# Designing a minibinder against peptide-methionine (R)-S-oxide reductase

Target, a peptide-methionine (R)-S-oxide reductase from Bacteroidota: MKLKKLFFLLIAAICLQNFSACAQTKAEKPLTDLPPVIQNADEYNELEGTEANVILKKGTERPFTGAYHDFKGKGVFICKQCNLPLFRSKDKFNSGTGWPSFDDVIEGNVEELPDADGQRTEIVCSNCKGHLGHVFRGEGFTDKQTRHCANSASLDFVQQVSVKE

Starting minibinder, 65 residues: GPYRRMMRIFLEAVEEMPGDTKPTPEEIRNNPYVQQMRQARSEEEFQRLMEEFFLSQIRQWEARQ

Predicted starting complex, target first:
């Protein structure tokens, strides 16, 4: 009578125990605080391959290869090197070019510089001066007439509810 | 025409491609997606064709690796 019932009870107990552990570890991303901005260059986040090439050497990642060109998460994009908040997800739009695009920045946190090519305007993180990409104006994607074209390799993402605008 | 802005955006994006992925002017001119972009009937269609173009270039680059 018996062994089958005992076996089912053991399976049910194991499933409940594992379900509780999985639920704890699989909790959907809660609202997370932004990481502290890193002021000291000796403490900047380490950069690998493409990140170093883009942020330190002003390279451009290949289109459609980065994490954020088609990313739809809600939150804040921060500088990969120093954690400075740079862009809000609400300002992200699809340019069709294979790089993430934003029509606005977090005030004071993105600096514009003349590009070495004499034609374009470079954008950099205002804290660490790491390369982000370029800004273009007058294209008509949104009513702000501005496209901050950033490399995903320069960005990290922090999931947030965007109430602190 | 009504897509002159979109064609400028497309050509600027091509110029931003890394050199080992950047098509030549002849490859652009002869590309079927670019030919269809010139005949697009809406900005949405143009943008879709532009995305297909860039994806095709990445696939070709990957095949050469």
């Amino acid at each position: 009578m018996k062994l089958k019932k005992l076996f089912f009870l053991l399976i049910a107990a194991i499933c409940l125990q594992n379900f509780s552990a999985c639920a704890q570890t699989k909790a959907e991303k809660p609202l997370t605080d932004l990481p502290p901005v890193i002021q000291n260059a000796d403490e900047y986040n380490e950069l690998e391959g493409t990140e170093a090439n883009v942020i330190l050497k002003k390279g451009t990642e290949r289109p459609f290869t980065g994490a954020y060109h088609d990313f739809k998460g809600k939150g804040v994009f921060i500088c990969k090197q120093c954690n400075l908040p740079l862009f809000r997800s609400k300002d992200k739009f699809n340019s069709g070019t294979g790089w993430p695009s934003f029509d606005d920045v977090i005030e004071g946190n993105v600096e514009e510089l003349p590009d070495a090519d004499g034609q374009r305007t470079e954008i950099v993180c205002s804290n660490c001066k790491g390369h982000l990409g370029h800004v273009f104006r007058g294209e008509g994607f949104t009513d702000k007439q501005t496209r901050h074209c950033a490399n995903s390799a320069s960005l990290d993402f922090v999931q947030q509810v965007s109430v602190k605008e | 025409g009504p897509y002159r802005r979109m064609m400028r955006i497309f050509l600027e994006a091509v110029e931003e491609m890394p050199g080992d992925t950047k098509p030549t002017p002849e490859e652009i001119r002869n590309n079927p997606y670019v030919q269809q972009m010139r005949q697009a009937r809406s900005e949405e269609e143009f943008q879709r064709l532009m995305e297909e173009f860039f994806l095709s270039q990445i696939r070709q680059w990957e095949a050469r690796q």

The target site comprised the strand residues H134, F136, R147 and C149 and several loops. These supplied T60 to T65 (including R62, P63 and F64), N94 to T97, W99, R120, and G138 to F141, giving a mix of aromatic rings, charged groups and exposed backbone.

All structures and effects described here were computed, and none was measured experimentally. Each mutant was made from the template, meaning the best design up to that point, and compared with it.

## 1. Position 54

Changing F to W at position 54, in helix 4, gave a poorer predicted binder than the starting design, which remained the template. Neither could be placed reliably on the target, so contacts could not explain the cost of the larger ring.

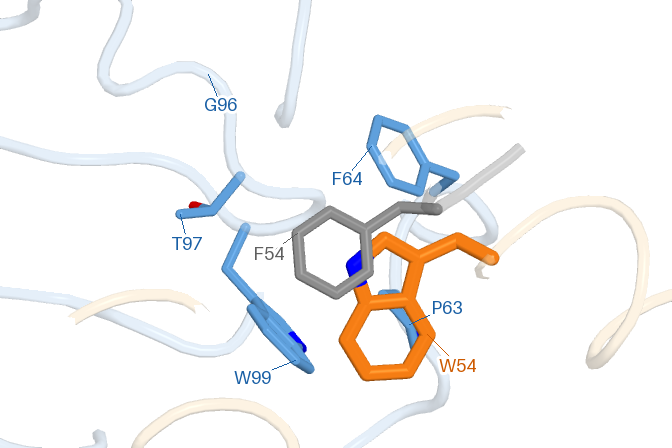
F to W at position 54 near target P63, F64 and T97, with the old side chain gray, the new one orange and target residues blue. Dashes in these pictures mark polar contacts in a single prediction; a bond that most other predictions lack is treated as absent in the text.

## 2. Positions 13, 54 and 55

This mutant combined A to D at position 13, F to P at position 54 and L to K at position 55. It scored below the template. Its binding mode was again uncertain. Proline may have disturbed helix 4, but the two new charges could also have contributed.

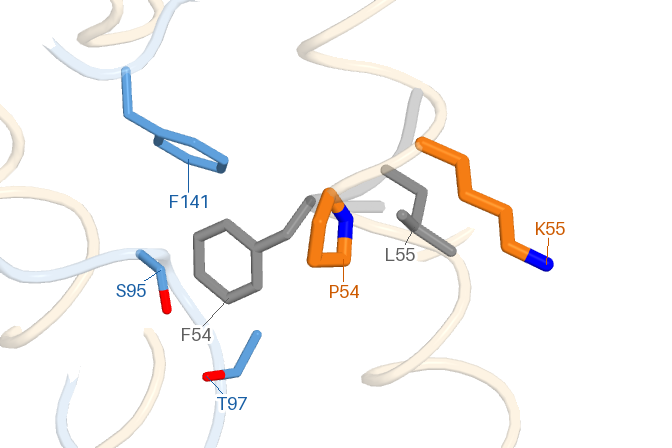
F to P at position 54 and L to K at position 55 near target S95, T97 and F141, with the old binder overlaid on the new pose.

## 3. Position 20

With D to H at position 20, the design scored below the template. This removed a negative charge from a binder loop, but there was no dependable pose from which to read a cause.

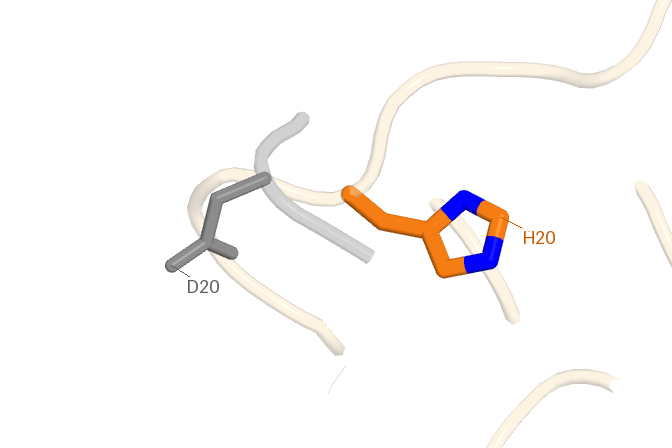
D to H at position 20, with the old binder overlaid on the new pose and no target residue nearby.

## 4. Positions 12, 47 and 62

Together, E to D at position 12, Q to R at position 47 and E to R at position 62 made a better predicted binder, which became the template.

A defined pose emerged. In helix 1, D12 lay against target F136, although close to the like charge of target E139. In helix 4, R47 hydrogen-bonded to the backbone of target N94, while binder R62 grazed target T65. No single mutation could be credited.

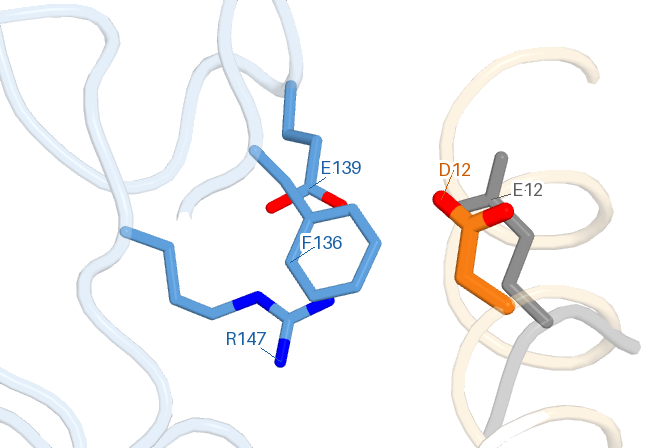
E to D at position 12, beside target F136, E139 and R147.

## 5. Position 8

The mutant with R to M at position 8 scored level with the template and was not kept. In helix 1, arginine had hydrogen-bonded to the backbone of target G138, whereas methionine rested against target E139. The new packing may have offset the lost bond.

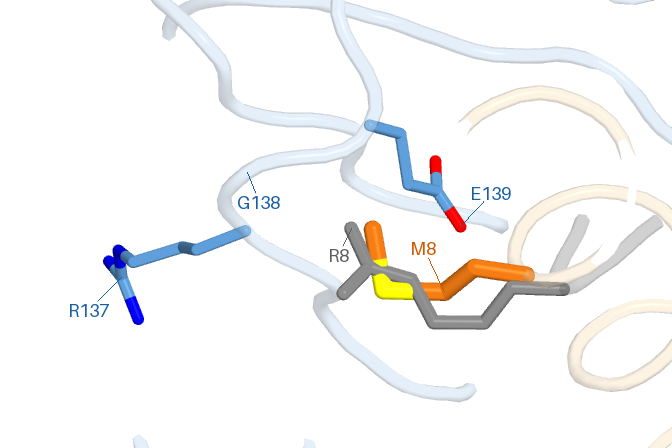
R to M at position 8, beside target R137, G138 and E139.

## 6. Position 50

A poorer predicted binder resulted from M to P at position 50, and the template stood. Methionine had covered target G96, but the mutant had no reliable pose. Proline lacks both methionine's reach and a backbone hydrogen-bond donor, so it probably cost packing and strained helix 4.

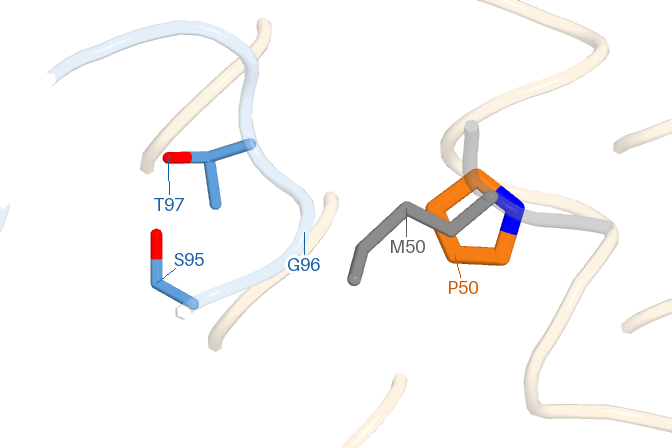
M to P at position 50, near target S95, G96 and T97.

## 7. Positions 4, 15 and 19

This mutant carried R to E at position 4, E to G at position 15 and G to P at position 19. It scored above the template and replaced it.

The contacts did not explain the gain. Position 4 in helix 1 and position 19 in the following loop had no lasting contact with the target before or after, and position 15 only brushed target R120 in both designs.

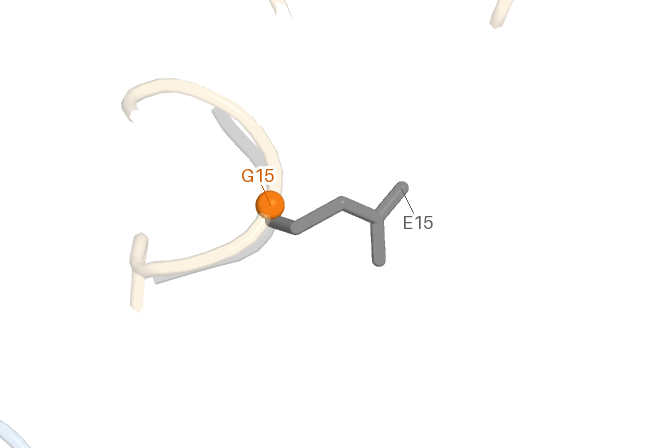
E to G at position 15, with no target residue close enough to show.

## 8. Positions 8, 17 and 47

Combining R to K at position 8, M to R at position 17 and R to K at position 47 gave a far poorer predicted binder, which was dropped.

In the template, R8 bonded to the backbone of target G138, loop residue M17 lay against target P63, and R47 skimmed target N94 and F141. The mutant could not be placed with confidence. A charge facing the nonpolar proline ring was one plausible cause, though it was not tested alone.

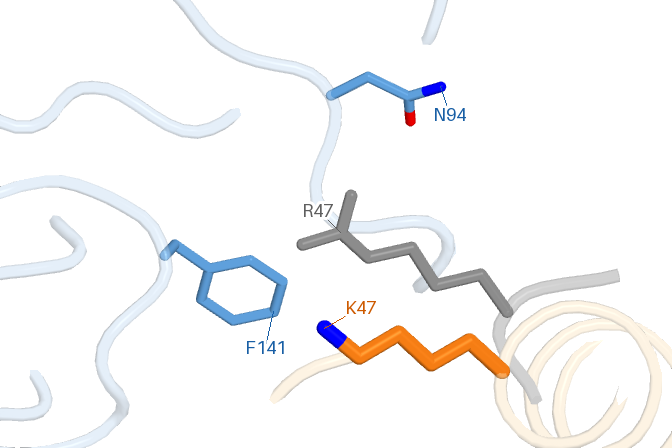
R to K at position 47 near target N94 and F141, with the mutant overlaid on the template's pose.

## 9. Positions 8, 16 and 51

The mutations were R to Q at position 8, E to D at position 16 and E to M at position 51. The mutant scored far below the template and was discarded.

Binder E16, in helix 1, had nestled against target W99, H134 and F136, forming a salt bridge to target R120 and a hydrogen bond to H134. Binder R8 had bonded to target G138, and binder E51 had touched target F64. No dependable pose remained. Aspartate may have been too short for the glutamate's network, but the other mutations could share the blame.

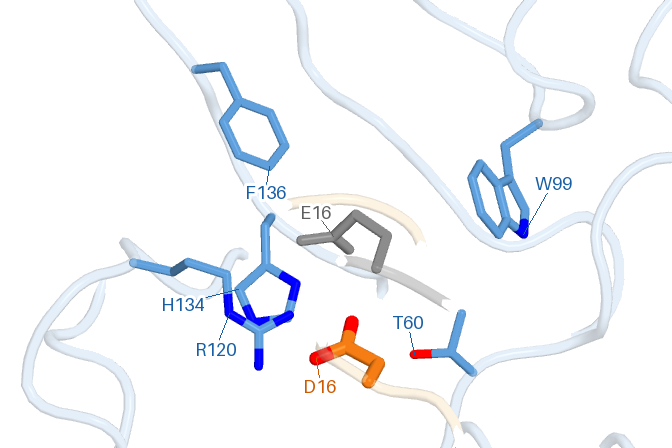
E to D at position 16 near target W99, R120, H134 and F136, with the mutant overlaid on the template's pose.

## 10. Position 21

Changing T to N at position 21 produced a better predicted binder, and it was carried forward. In this binder loop, threonine had simply leaned on target R62, whereas asparagine hydrogen-bonded to it. An amide suits arginine's hydrogen-bond donors, which may have outweighed the loss of packing between binder I58 and the same arginine.

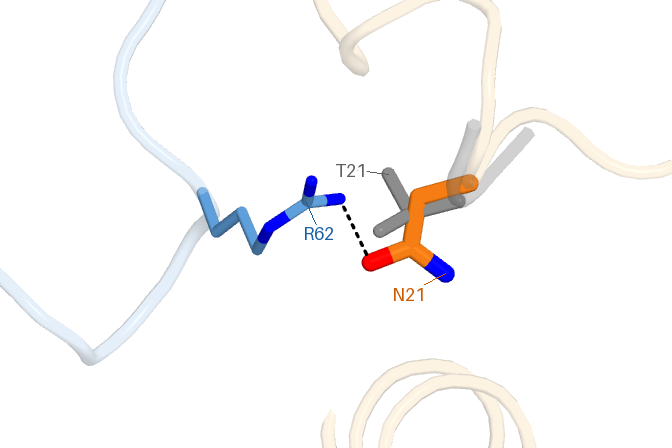
T to N at position 21, beside target R62.

## 11. Positions 13, 54 and 58

With A to L at position 13, F to I at position 54 and I to W at position 58, the design scored far below the template and was set aside.

Binder A13 and F54 had both met target T97, while F54 and I58 in helix 4 covered target P63 and F64. The mutant's placement was uncertain. Added bulk at 13 and 58, or the missing ring at 54, may have spoiled a close fit, even though every replacement was hydrophobic.

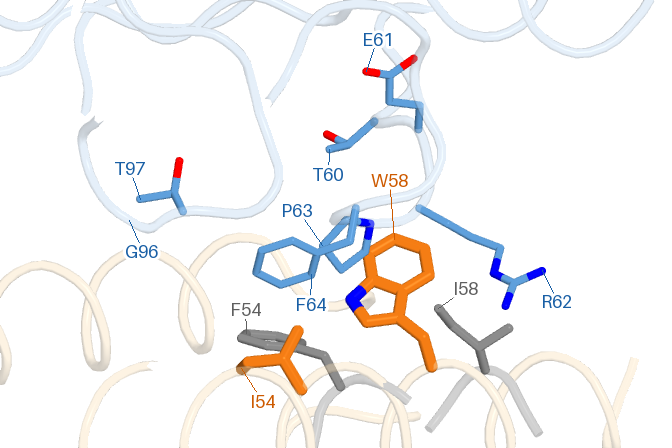
F to I at position 54 and I to W at position 58, near target R62, P63, F64 and T97.

## 12. Positions 12, 15 and 28

This mutant joined D to E at position 12, G to A at position 15 and I to L at position 28. It was a far poorer predicted binder and was not kept.

Binder E12 lost the packing against target F136 but stayed near the negative target E139. Binder A15 lacked the backbone hydrogen bond that G15 had by then formed with target R120. Position 28, in helix 2, made no stable contact either way. Binder I58 gained contact with target T65, but binder E16 lost its hold on target H134 and F136, suggesting that small changes had displaced the end of helix 1.

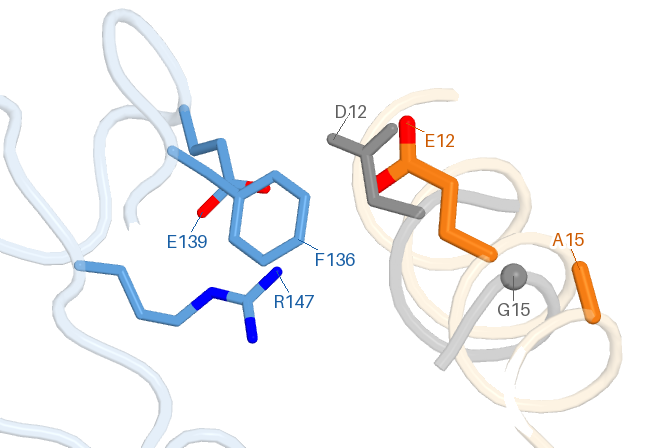
D to E at position 12 and G to A at position 15, with target F136, E139 and R147.

## 13. Position 5

Predicted binding was about the same after R to Q at position 5, so the template stayed. Both helix 1 residues lay against target E139 and hydrogen-bonded to its backbone. Glutamine also bonded to the backbone of target G138, without evident benefit. The positive charge therefore seemed dispensable.

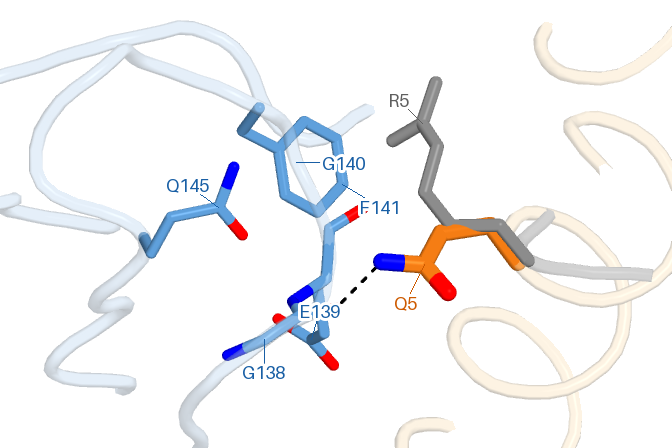
R to Q at position 5, beside target G138 to F141.

## 14. Positions 9, 15 and 55

Together, I to L at position 9, G to P at position 15 and L to Y at position 55 scored on a par with the template and were not adopted.

In helix 1, I9 had touched target E139 and F141, whereas L9 reached target S95, T97, F141 and R147. Binder P15 kept the backbone bond to target R120 and added packing, and binder Y55 met target F64 as leucine had. Binder R5, M6 and R8 gained packing along the target's E139 to F141 stretch, but R5 lost its hydrogen bond there. Broader contact did not improve the prediction.

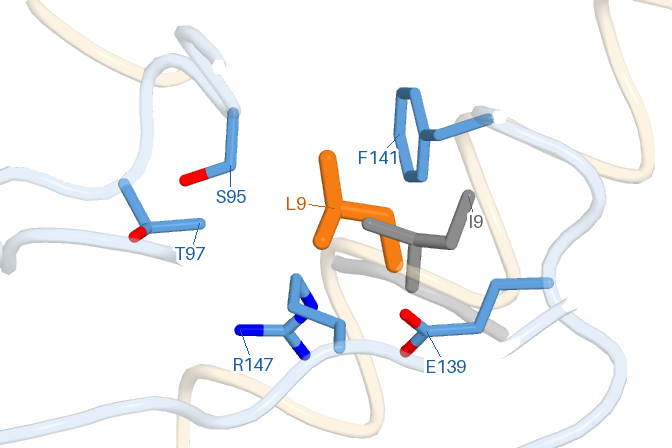
I to L at position 9, among target S95, T97, E139, F141 and R147.

## 15. Positions 50, 51 and 62

The combination of M to I at position 50, E to K at position 51 and R to Y at position 62 gave a comparable predicted binder, leaving the template unchanged.

In helix 4, M50 had covered target G96 and T97, but the shorter, branched isoleucine only grazed G96. Position 51 stayed against target F64, and position 62 lost its faint contact with target T65. A new hydrogen bond from binder R47 to the backbone of target S95 may have helped compensate.

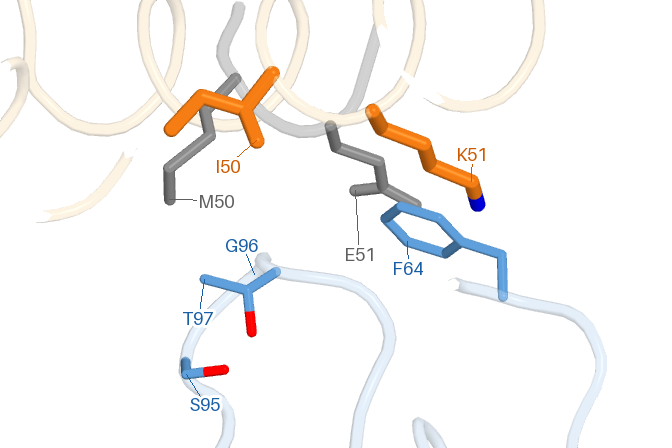
M to I at position 50 and E to K at position 51, near target F64 and S95 to T97.

## 16. Position 51

The mutant with E to R at position 51 scored above the template and took its place. Both side chains lay against target F64, so no new partner explained the gain. Arginine's flat, positive end group may suit an aromatic ring better than a carboxylate does. Any similar benefit from lysine in mutant 15 could have been masked by the accompanying mutations.

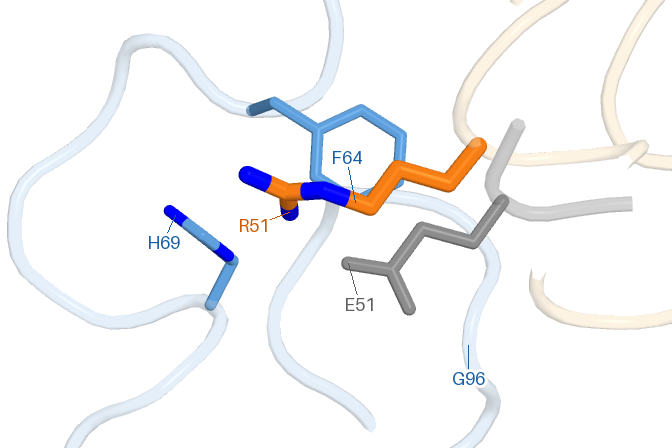
E to R at position 51, near target F64, H69 and G96.

## 17. Positions 8, 9 and 16

Introducing R to M at position 8, I to A at position 9 and E to M at position 16 made a far poorer predicted binder, which was dropped.

Binder M8 traded bonds to the backbone of target R137 and G138 for packing against E139, and the smaller A9 still touched target E139 and F141. Binder M16 contacted target T60, W99, H134, F136 and C149, but lost the salt bridge to R120 and the hydrogen bonds to H134 and T60. Since M8 had been neutral in mutant 5, these polar losses at 16 were a likely cause, perhaps alongside the reduced bulk at 9.

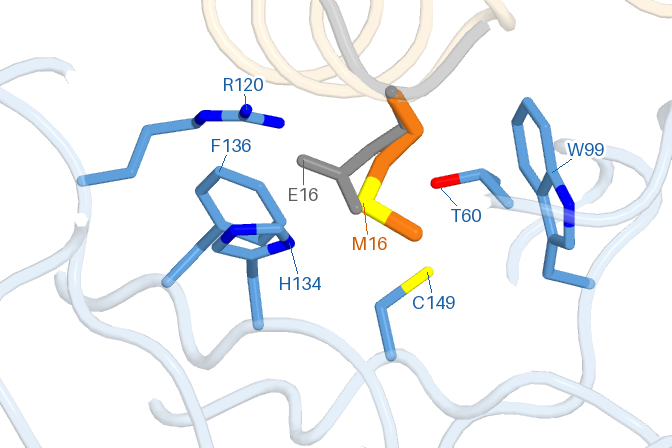
E to M at position 16, among target T60, W99, R120, H134, F136 and C149.

## 18. Positions 2, 8 and 44

With P to F at position 2, R to M at position 8 and E to D at position 44, the design scored above the template and was adopted.

Binder M8 again gave up the bonds to target R137 and G138 to rest against E139. Position 2 in helix 1 and position 44 in helix 4 had no persistent target contact in either form. The contacts left the gain unexplained, and methionine alone had made no clear difference in an earlier template.

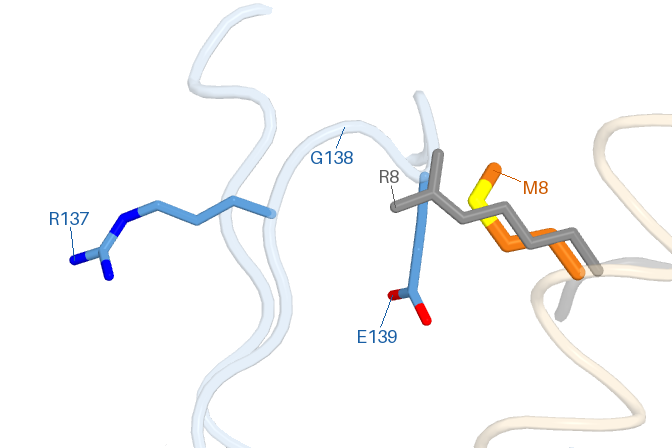
R to M at position 8, beside target R137, G138 and E139.

## The resulting design

Mutant 18 was the best overall, scoring far above the start with a confidently predicted interface. It carried the mutations of mutants 4, 7, 10, 16 and 18.

Final sequence: GFYERMMMIFLDAVGEMPPDNKPTPEEIRNNPYVQQMRQARSEDEFRRLMREFFLSQIRQWRARQ

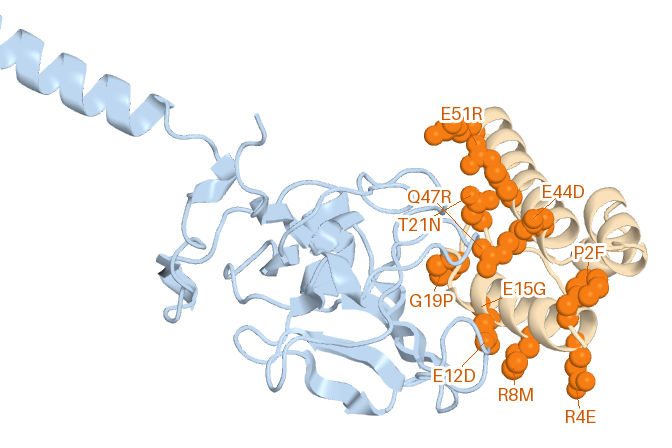
The final complex, with the target pale blue, the binder pale orange and side chains that differ from the start as orange spheres.

## What the target wants from a binder

The predictions favored glutamate at binder position 16, where it lay against target W99, H134 and F136 while bonding to R120 and H134. Around it, the best design had compact residues: D12 on target F136, A13 on target T97, and G15 offering its backbone to target R120. The target's G138 to F141 loop was more permissive, accepting arginine or glutamine at binder position 5, arginine or methionine at 8, and isoleucine or leucine at 9.

On helix 4, the favored design presented a hydrophobic face, with M50 over target G96 and T97, and F54, L55 and I58 around target P63 and F64. Binder R51 also met target F64, and binder R47 bonded to the backbone of target N94. In the binder loop, M17 covered target P63, while D20 and N21 gave target R62 a salt bridge and a hydrogen bond.

The predictions argued against proline within helix 4. They also disfavored mutants that shortened or neutralized binder E16, enlarged positions 12 and 15 together, charged position 17, or reshaped 13, 54 and 58, although each of these warnings came from combined mutations.